Interviewer: How does a helical binder grip a sheet where greasy side chains lie among charged ones? The target is a TIGR03067 domain-containing protein from a Candidatus Rokubacteria bacterium.

Its sequence: MSGARGLMLSSALLLFSCASLHSPVAIPNTQTLAGAWHGRVSGFAGHAMAVMTIADTGAYSGTMFLDAGDKPFQGAIVVVDSGRVRYQGTLGNGIVRLEQRGGTQVLRFVQDGGGGGASFSRPP

The starting 87-residue minibinder: SEFAEGFSDEADEKYMERVEDKVFEELMEIVSSAPLGDLEKAFEKLLKRYKRKYPKFNPAFDKRFDRRMRRYVNAFEEAKKAEEKAA

The predicted pose of the binder on its target:
């Protein structure tokens, strides 16, 4: 089940802004991100599968599933303005982007300075 | 050793990491699209396909990766159930 219809408005922008199937989606507030997400956390040592829950306030918490055992993480997403969404916490600090990839949305954490990040999805 | 003839220990680890990445990417798509009640079946089907395709599994792949994937699937199911109850 895809996200809200308003999140799909960026489909027309795909035709004009980007040759790929990935197009940006606006994040007006943290409530639009609330819920359960799944994906991966990336770093210098590779990838970890992860599950994350985001509260209406933008506070998030989750678990990375590593060979050595489960490792929790937590932090907050802050909407600085309509064009700037950031994350902070135990995964580091950086920007947050929401992208439309076909029928699903992908939430990206891009760490300041590079070298890390995360990518999360959820069922429509 | 037999292994040195075809691969180094480092090369085998990189090969297995690539296979794990492929499995994980496909699992993420399955978790995004399959009904929650069907995730276990979809995961088992995915594992069977990859075991046939990559028959030279090292034991760490079969056990540690499988454990991580199952915890990932189970954790997401629990998070979604909690979300649906709160809604």
């Amino acid at each position: 089940m895809s996200g809200a219809r308003g999140l799909m408005l960026s489909s027309a922008l795909l035709l004009f802004s980007c040759a790929s199937l990935h197009s940006p989606v606006a994040i007006p507030n943290t409530q639009t991100l609330a819920g359960a997400w799944h994906g991966r956390v990336s770093g210098f040592a590779g990838h970890a599968m992860a599950v994350m829950t985001i509260a209406d306030t933008g506070a998030y918490s989750g678990t990375m599933f590593l060979d050595a055992g489960d490792k929790p993480f937590q932090g907050a997403i802050v909407v600085v303005d309509s064009g700037r969404v950031r994350y902070q916490g135990t995964l580091g600090n950086g920007i947050v982007r929401l992208e439309q990839r076909g029928g699903t949305q992908v939430l990206r954490f891009v760490q300041d300075g590079g070298g890390g990040g995360a990518s999360f999805s959820r069922p429509p | 050793s037999e292994f040195a003839e075809g691969f180094s220990d480092e090369a085998d680890e990189k090969y297995m990491e690539r296979v794990e990445d492929k499995v994980f990417e496909e699992l993420m798509e399955i978790v995004s699209s399959a009904p929650l009640g069907d995730l276990e079946k979809a995961f088992e089907k995915l594992l069977k396909r990859y075991k046939r395709k990559y028959p030279k599994f090292n034991p760490a792949f079969d056990k540690r990766f499988d454990r991580r994937m199952r915890r990932y699937v189970n954790a997401f199911e629990e998070a979604k159930k909690a979300e649906e109850k709160a809604a």

Designer: It has to cover nonpolar surface while giving nearby charges partners. Every structure and binding effect here comes from prediction, not measurement.

Interviewer: Binder Asp21 has no steady target contact. Would you expect aspartate 21 to glutamine to loosen the hold?

Designer: No, the predicted hold tightens, and this becomes the template, the design we build on. Gln21 only grazes target Arg40, so removing the charge may matter more than that contact.

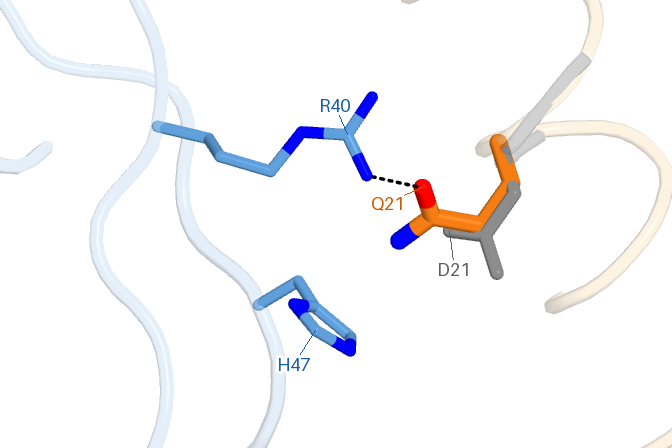
Aspartate 21 to glutamine near target Arg40 and His47, with the old side chain gray, the new orange and target residues blue. The close-ups each come from a single predicted structure, whose polar contacts are dashed; the description keeps to bonds found in a majority of the models.

Interviewer: Binder Tyr72 hydrogen-bonds to target His38 and lies against it, Met49, Ala50, Val51 and Phe65. Is binding better with tyrosine 72 to valine?

Designer: No, it is predicted to be far worse. Valine reaches only target Met49 and Phe65, and the binder shifts, probably for want of the ring and hydroxyl.

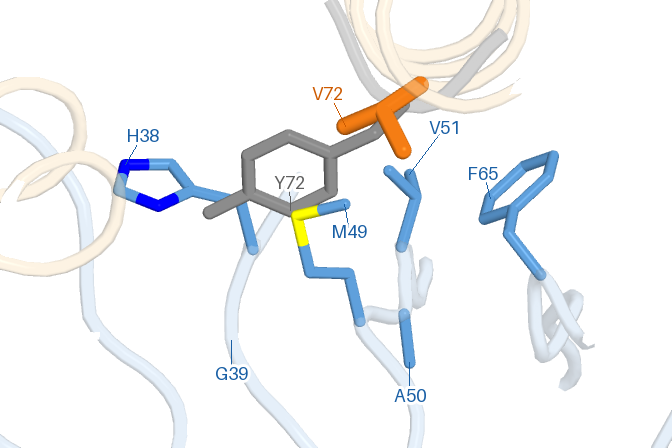
Tyrosine 72 to valine, with target His38, Met49 and Phe65.

Interviewer: Binder Arg68 rests on target Phe65, Leu66 and Asp67, forming a salt bridge with the last. Should I prioritize arginine 68 to threonine?

Designer: No, computed binding falls sharply. The binder moves, with threonine touching target Met49 and Phe65 and hydrogen-bonding to Asp67. That apparently cannot replace arginine's reach and charge.

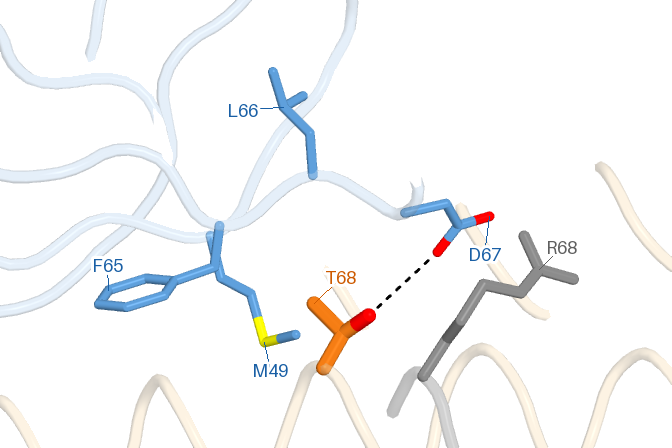
Arginine 68 to threonine near target Phe65 and Asp67, with the old binder overlaid on the new pose.

Interviewer: Binder Val31 touches target His38. What would you expect from valine 31 to phenylalanine together with arginine 68 to methionine?

Designer: Much weaker predicted binding. In a shifted pose, Phe31 still meets target His38, but Met68 keeps only Leu66. I suspect the lost salt bridge, though the replacements aren't separated.

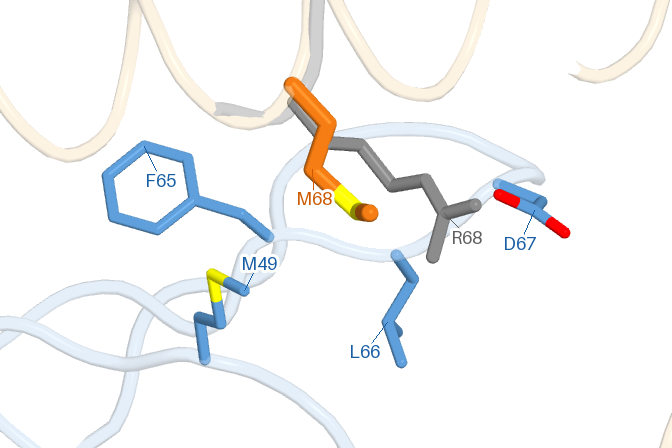
Arginine 68 to methionine, with target Phe65, Leu66 and Asp67.

Interviewer: Binder Ser32 and Tyr72 both hydrogen-bond to target His38. Would serine 32 to tryptophan with tyrosine 72 to histidine loosen the hold?

Designer: Yes, the modelled hold loosens greatly. No reliable bound arrangement emerges, so contacts cannot say which replacement is responsible.

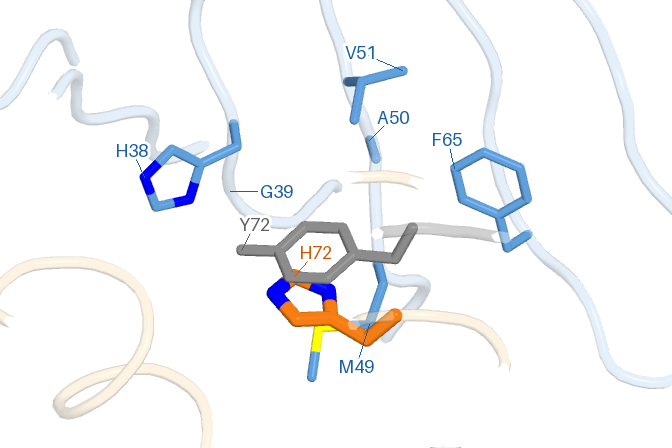
Tyrosine 72 to histidine, with target His38, Met49 and Val51.

Interviewer: Binder Arg64 forms a salt bridge with target Asp67. Does arginine 64 to isoleucine improve binding?

Designer: No, predicted binding is worse. Isoleucine just brushes Asp67, and binder Phe65 leaves target Met49. Losing the charge pair is a plausible cause.

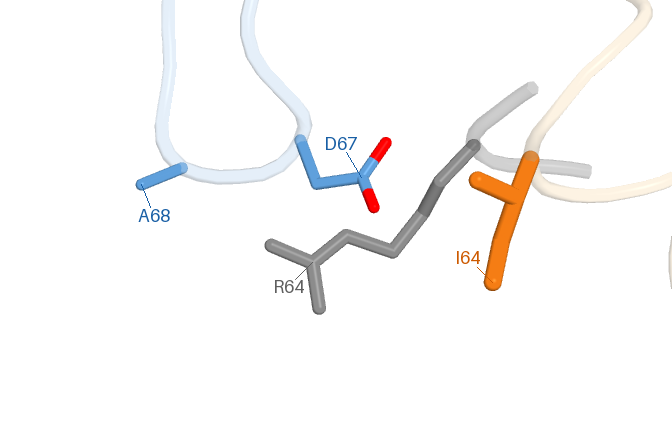
Arginine 64 to isoleucine, with target Asp67 and Ala68.

Interviewer: Binder Gln21 grazes target Arg40. Does glutamine 21 to serine deserve priority?

Designer: Not particularly; expected binding is about the same, so glutamine stays. Serine makes no lasting contact, which suggests the earlier gain comes from removing aspartate.

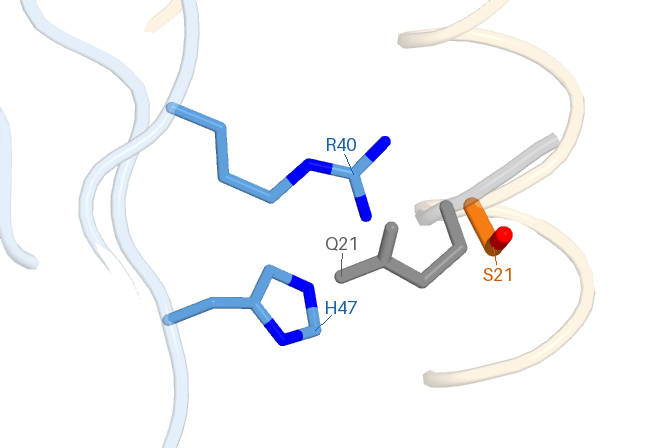
Glutamine 21 to serine, with target Arg40 and His47.

Interviewer: Returning to binder Arg68, which spans target Phe65 to Asp67, what would arginine 68 to alanine do?

Designer: It is predicted to weaken binding greatly. Alanine scarcely reaches target Met49 and Phe65, and the binder repositions, rearranging its first helix's contacts. Arginine probably helps set the orientation.

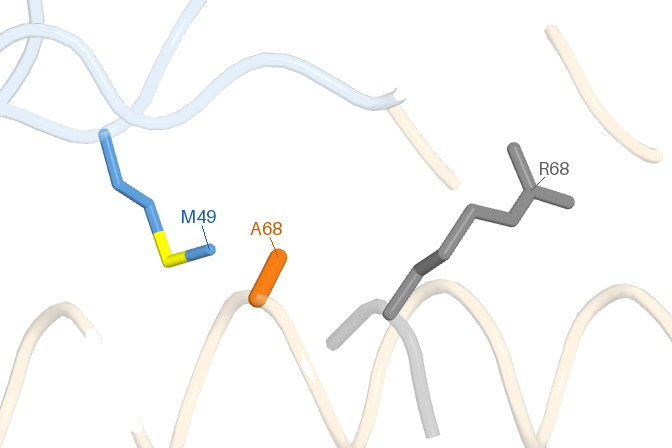
Arginine 68 to alanine near target Met49, with the old binder overlaid on the new pose.

Interviewer: Binder Met28 sits on target Gly39, while binder Phe76 covers Ala36, Trp37, His38, Val51 and Pro123. Would methionine 28 to leucine with phenylalanine 76 to isoleucine loosen the grip?

Designer: Yes, severely, in the prediction. This variant has no dependable placement on the target. Branched side chains might fit poorly, but neither replacement can be singled out.

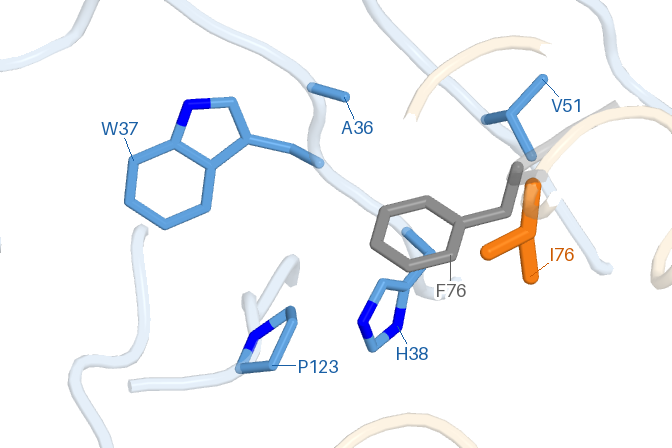
Phenylalanine 76 to isoleucine, with target Trp37, Val51 and Pro123.

Interviewer: Binder Glu20 has no steady contact, and Phe76 covers that same patch. Is binding better with glutamate 20 to arginine plus phenylalanine 76 to tryptophan?

Designer: Yes, predicted binding improves, and both join Gln21 in the template. Arg20 stays uninvolved at the interface, while Trp76 keeps phenylalanine's partners. Binder Arg67 gains a salt bridge to target Asp70, though binder Lys80 and Glu83 lose some packing. The larger ring may cover the patch better, or the charge reversal may help.

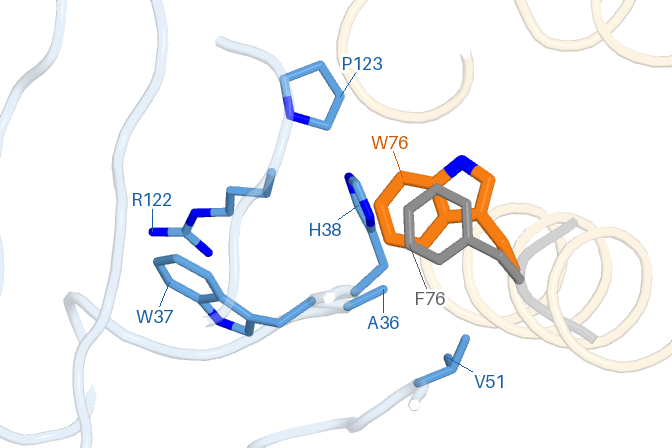
Phenylalanine 76 to tryptophan near target Trp37, Val51 and Pro123, with the old binder overlaid on the new pose.

Interviewer: Binder Val31 and Ser32 both meet target His38. Should I prioritize valine 31 to phenylalanine with serine 32 to asparagine?

Designer: There's no particular reason; computed binding is about level, and the template stands. Both still meet target His38, and Asn32 adds a hydrogen bond to Ser121 and contact with Arg122. Losing binder Tyr72's hydrogen bond and Arg67's salt bridge may offset those gains.

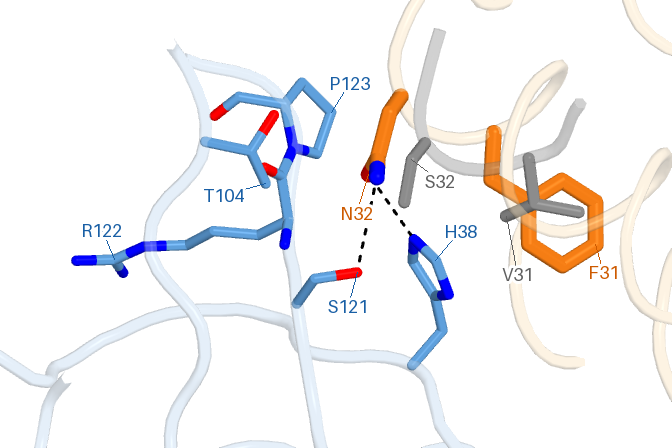
Valine 31 to phenylalanine and serine 32 to asparagine, with target His38, Ser121 and Arg122.

Interviewer: Binder Met28 now lies across target Gly39 and Arg40. What do you expect from methionine 28 to glycine?

Designer: Weaker predicted binding. Glycine only skims target His38, and the salt bridges rearrange. It removes packing and may also destabilize the helix.

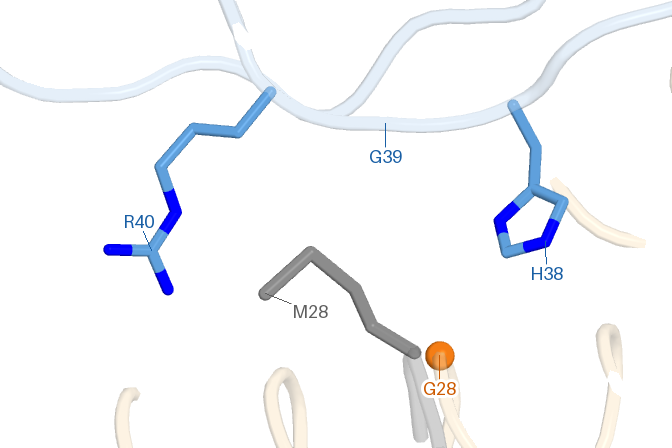
Methionine 28 to glycine, with target His38, Gly39 and Arg40.

Interviewer: Binder Arg68 still pairs with target Asp67. Would arginine 68 to threonine loosen this template's hold?

Designer: Yes, the computed hold loosens, though less drastically than before. Threonine touches target Phe65 and Leu66 and hydrogen-bonds to Asp67. New contacts from binder Arg71 may cushion the loss of charge.

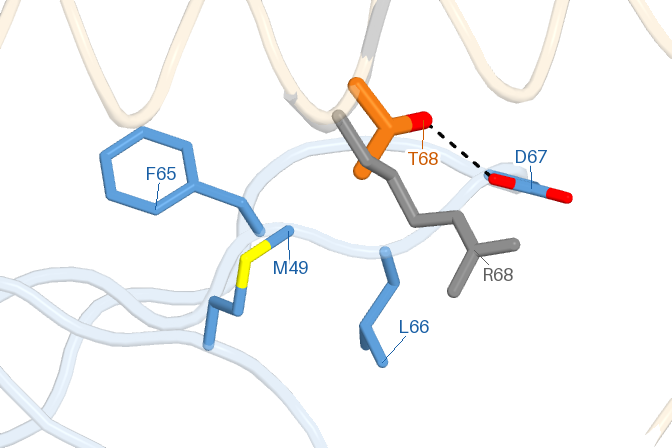
Arginine 68 to threonine, with target Phe65, Leu66 and Asp67.

Interviewer: Binder Arg71 touches target Phe65 and pairs with Asp70, while binder Lys80 grazes Ala36. Is binding better with arginine 71 to lysine plus lysine 80 to asparagine?

Designer: No, it is modelled as worse. Lys71 keeps both partners and Asn80 still grazes target Ala36, so the contacts don't explain the drop.

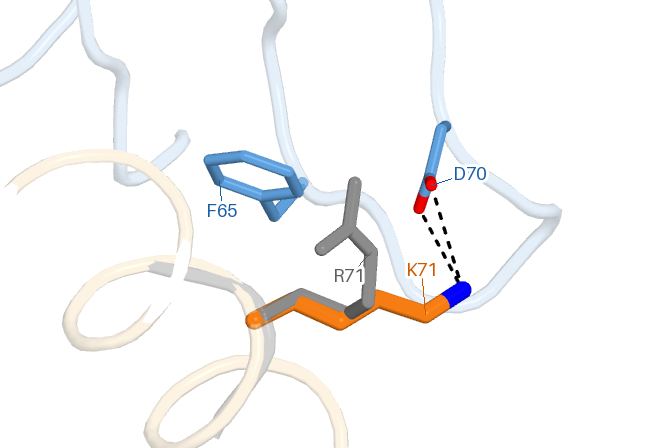
Arginine 71 to lysine, with target Phe65 and Asp70.

Interviewer: Back at binder Met28, over target Gly39 and Arg40, should I prioritize methionine 28 to threonine?

Designer: No, predicted binding falls steeply. Threonine hardly reaches target His38, binder Glu25 and Arg67 lose their salt bridges, and binder Glu83 loses its hydrogen bond. Like glycine, threonine probably lacks the reach and suits a helix less well.

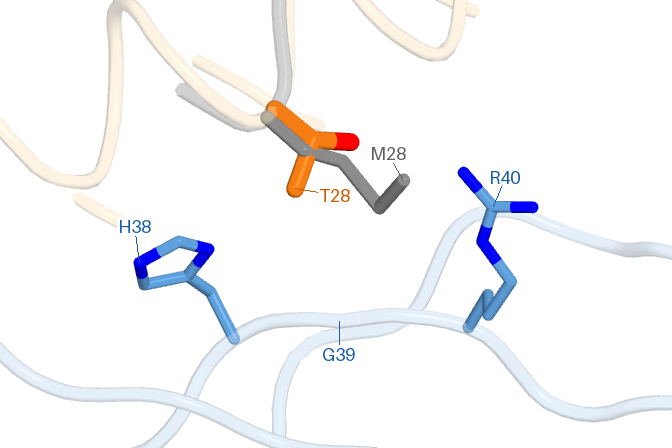
Methionine 28 to threonine, with target His38, Gly39 and Arg40.

Interviewer: What would arginine 71 to lysine do alone, beside target Phe65 and Asp70?

Designer: Probably nothing; predicted binding is about the same, so arginine stays. Lysine preserves the packing and salt bridge. That implicates lysine 80 to asparagine in the earlier pair, alone or in combination.

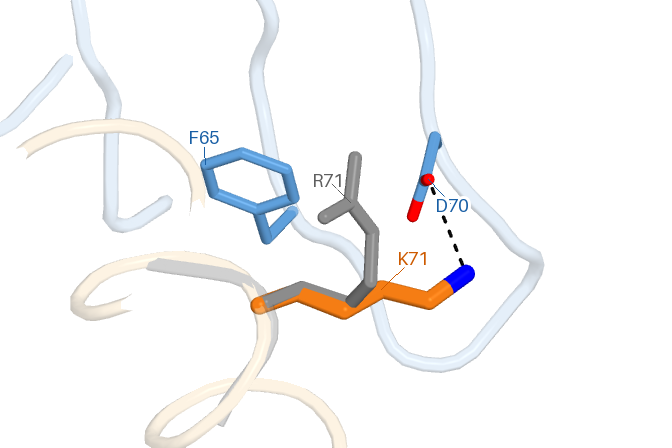
Arginine 71 to lysine, beside target Phe65 and Asp70.

Interviewer: Binder Phe24 rests on target Arg40 and Met49. Binder Arg67 pairs with target Asp70 and hydrogen-bonds to the backbone of Leu66 and Asp67. Would phenylalanine 24 to leucine with arginine 67 to glutamine loosen the hold?

Designer: Yes, it is expected to loosen. Leu24 keeps only target Met49, Gln67 has no stable partner, and binder Arg68 loses its salt bridge. Either replacement could be responsible.

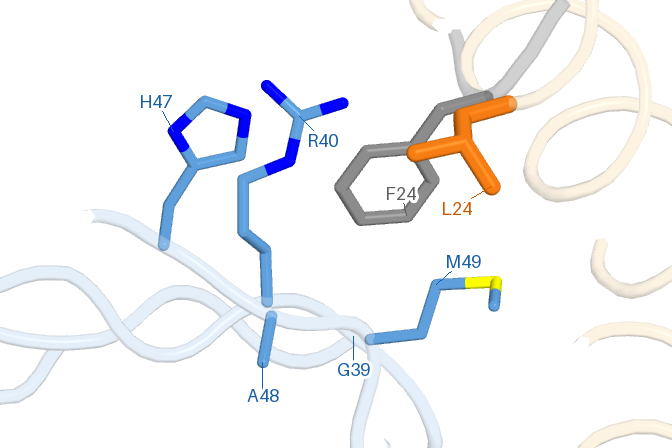
Phenylalanine 24 to leucine, with target Arg40 and Met49.

Interviewer: Which design comes out best overall?

Designer: The template carrying Arg20, Gln21 and Trp76, predicted to bind far better than the start.

Its sequence: SEFAEGFSDEADEKYMERVRQKVFEELMEIVSSAPLGDLEKAFEKLLKRYKRKYPKFNPAFDKRFDRRMRRYVNAWEEAKKAEEKAA

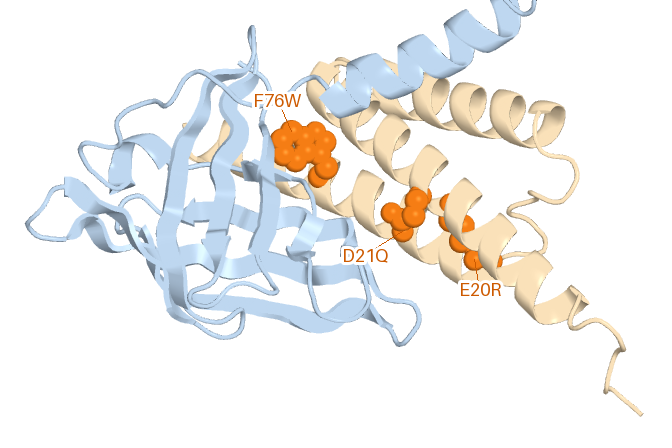
The final complex, with the target pale blue, the binder pale orange and side chains that differ from the start as orange spheres.

Interviewer: What does this target want from a binder?

Designer: The predictions favor large aromatics on the binder's third helix: tyrosine at 72, covering the sheet and hydrogen-bonding to target His38, and tryptophan at 76, though its gain is seen only alongside Arg20. They also favor long, positive side chains facing target Asp67 and Asp70. Binder Arg68 is the clearest case, supported by Arg64 and possibly Arg67, with arginine or lysine at 71.

On the binder's first helix, they favor methionine's reach at 28, a neutral residue over aspartate at 21, and perhaps phenylalanine at 24. They argue against shortening the side chains at 28, 68 or 72, and against giving up the positive charges beside target Asp67.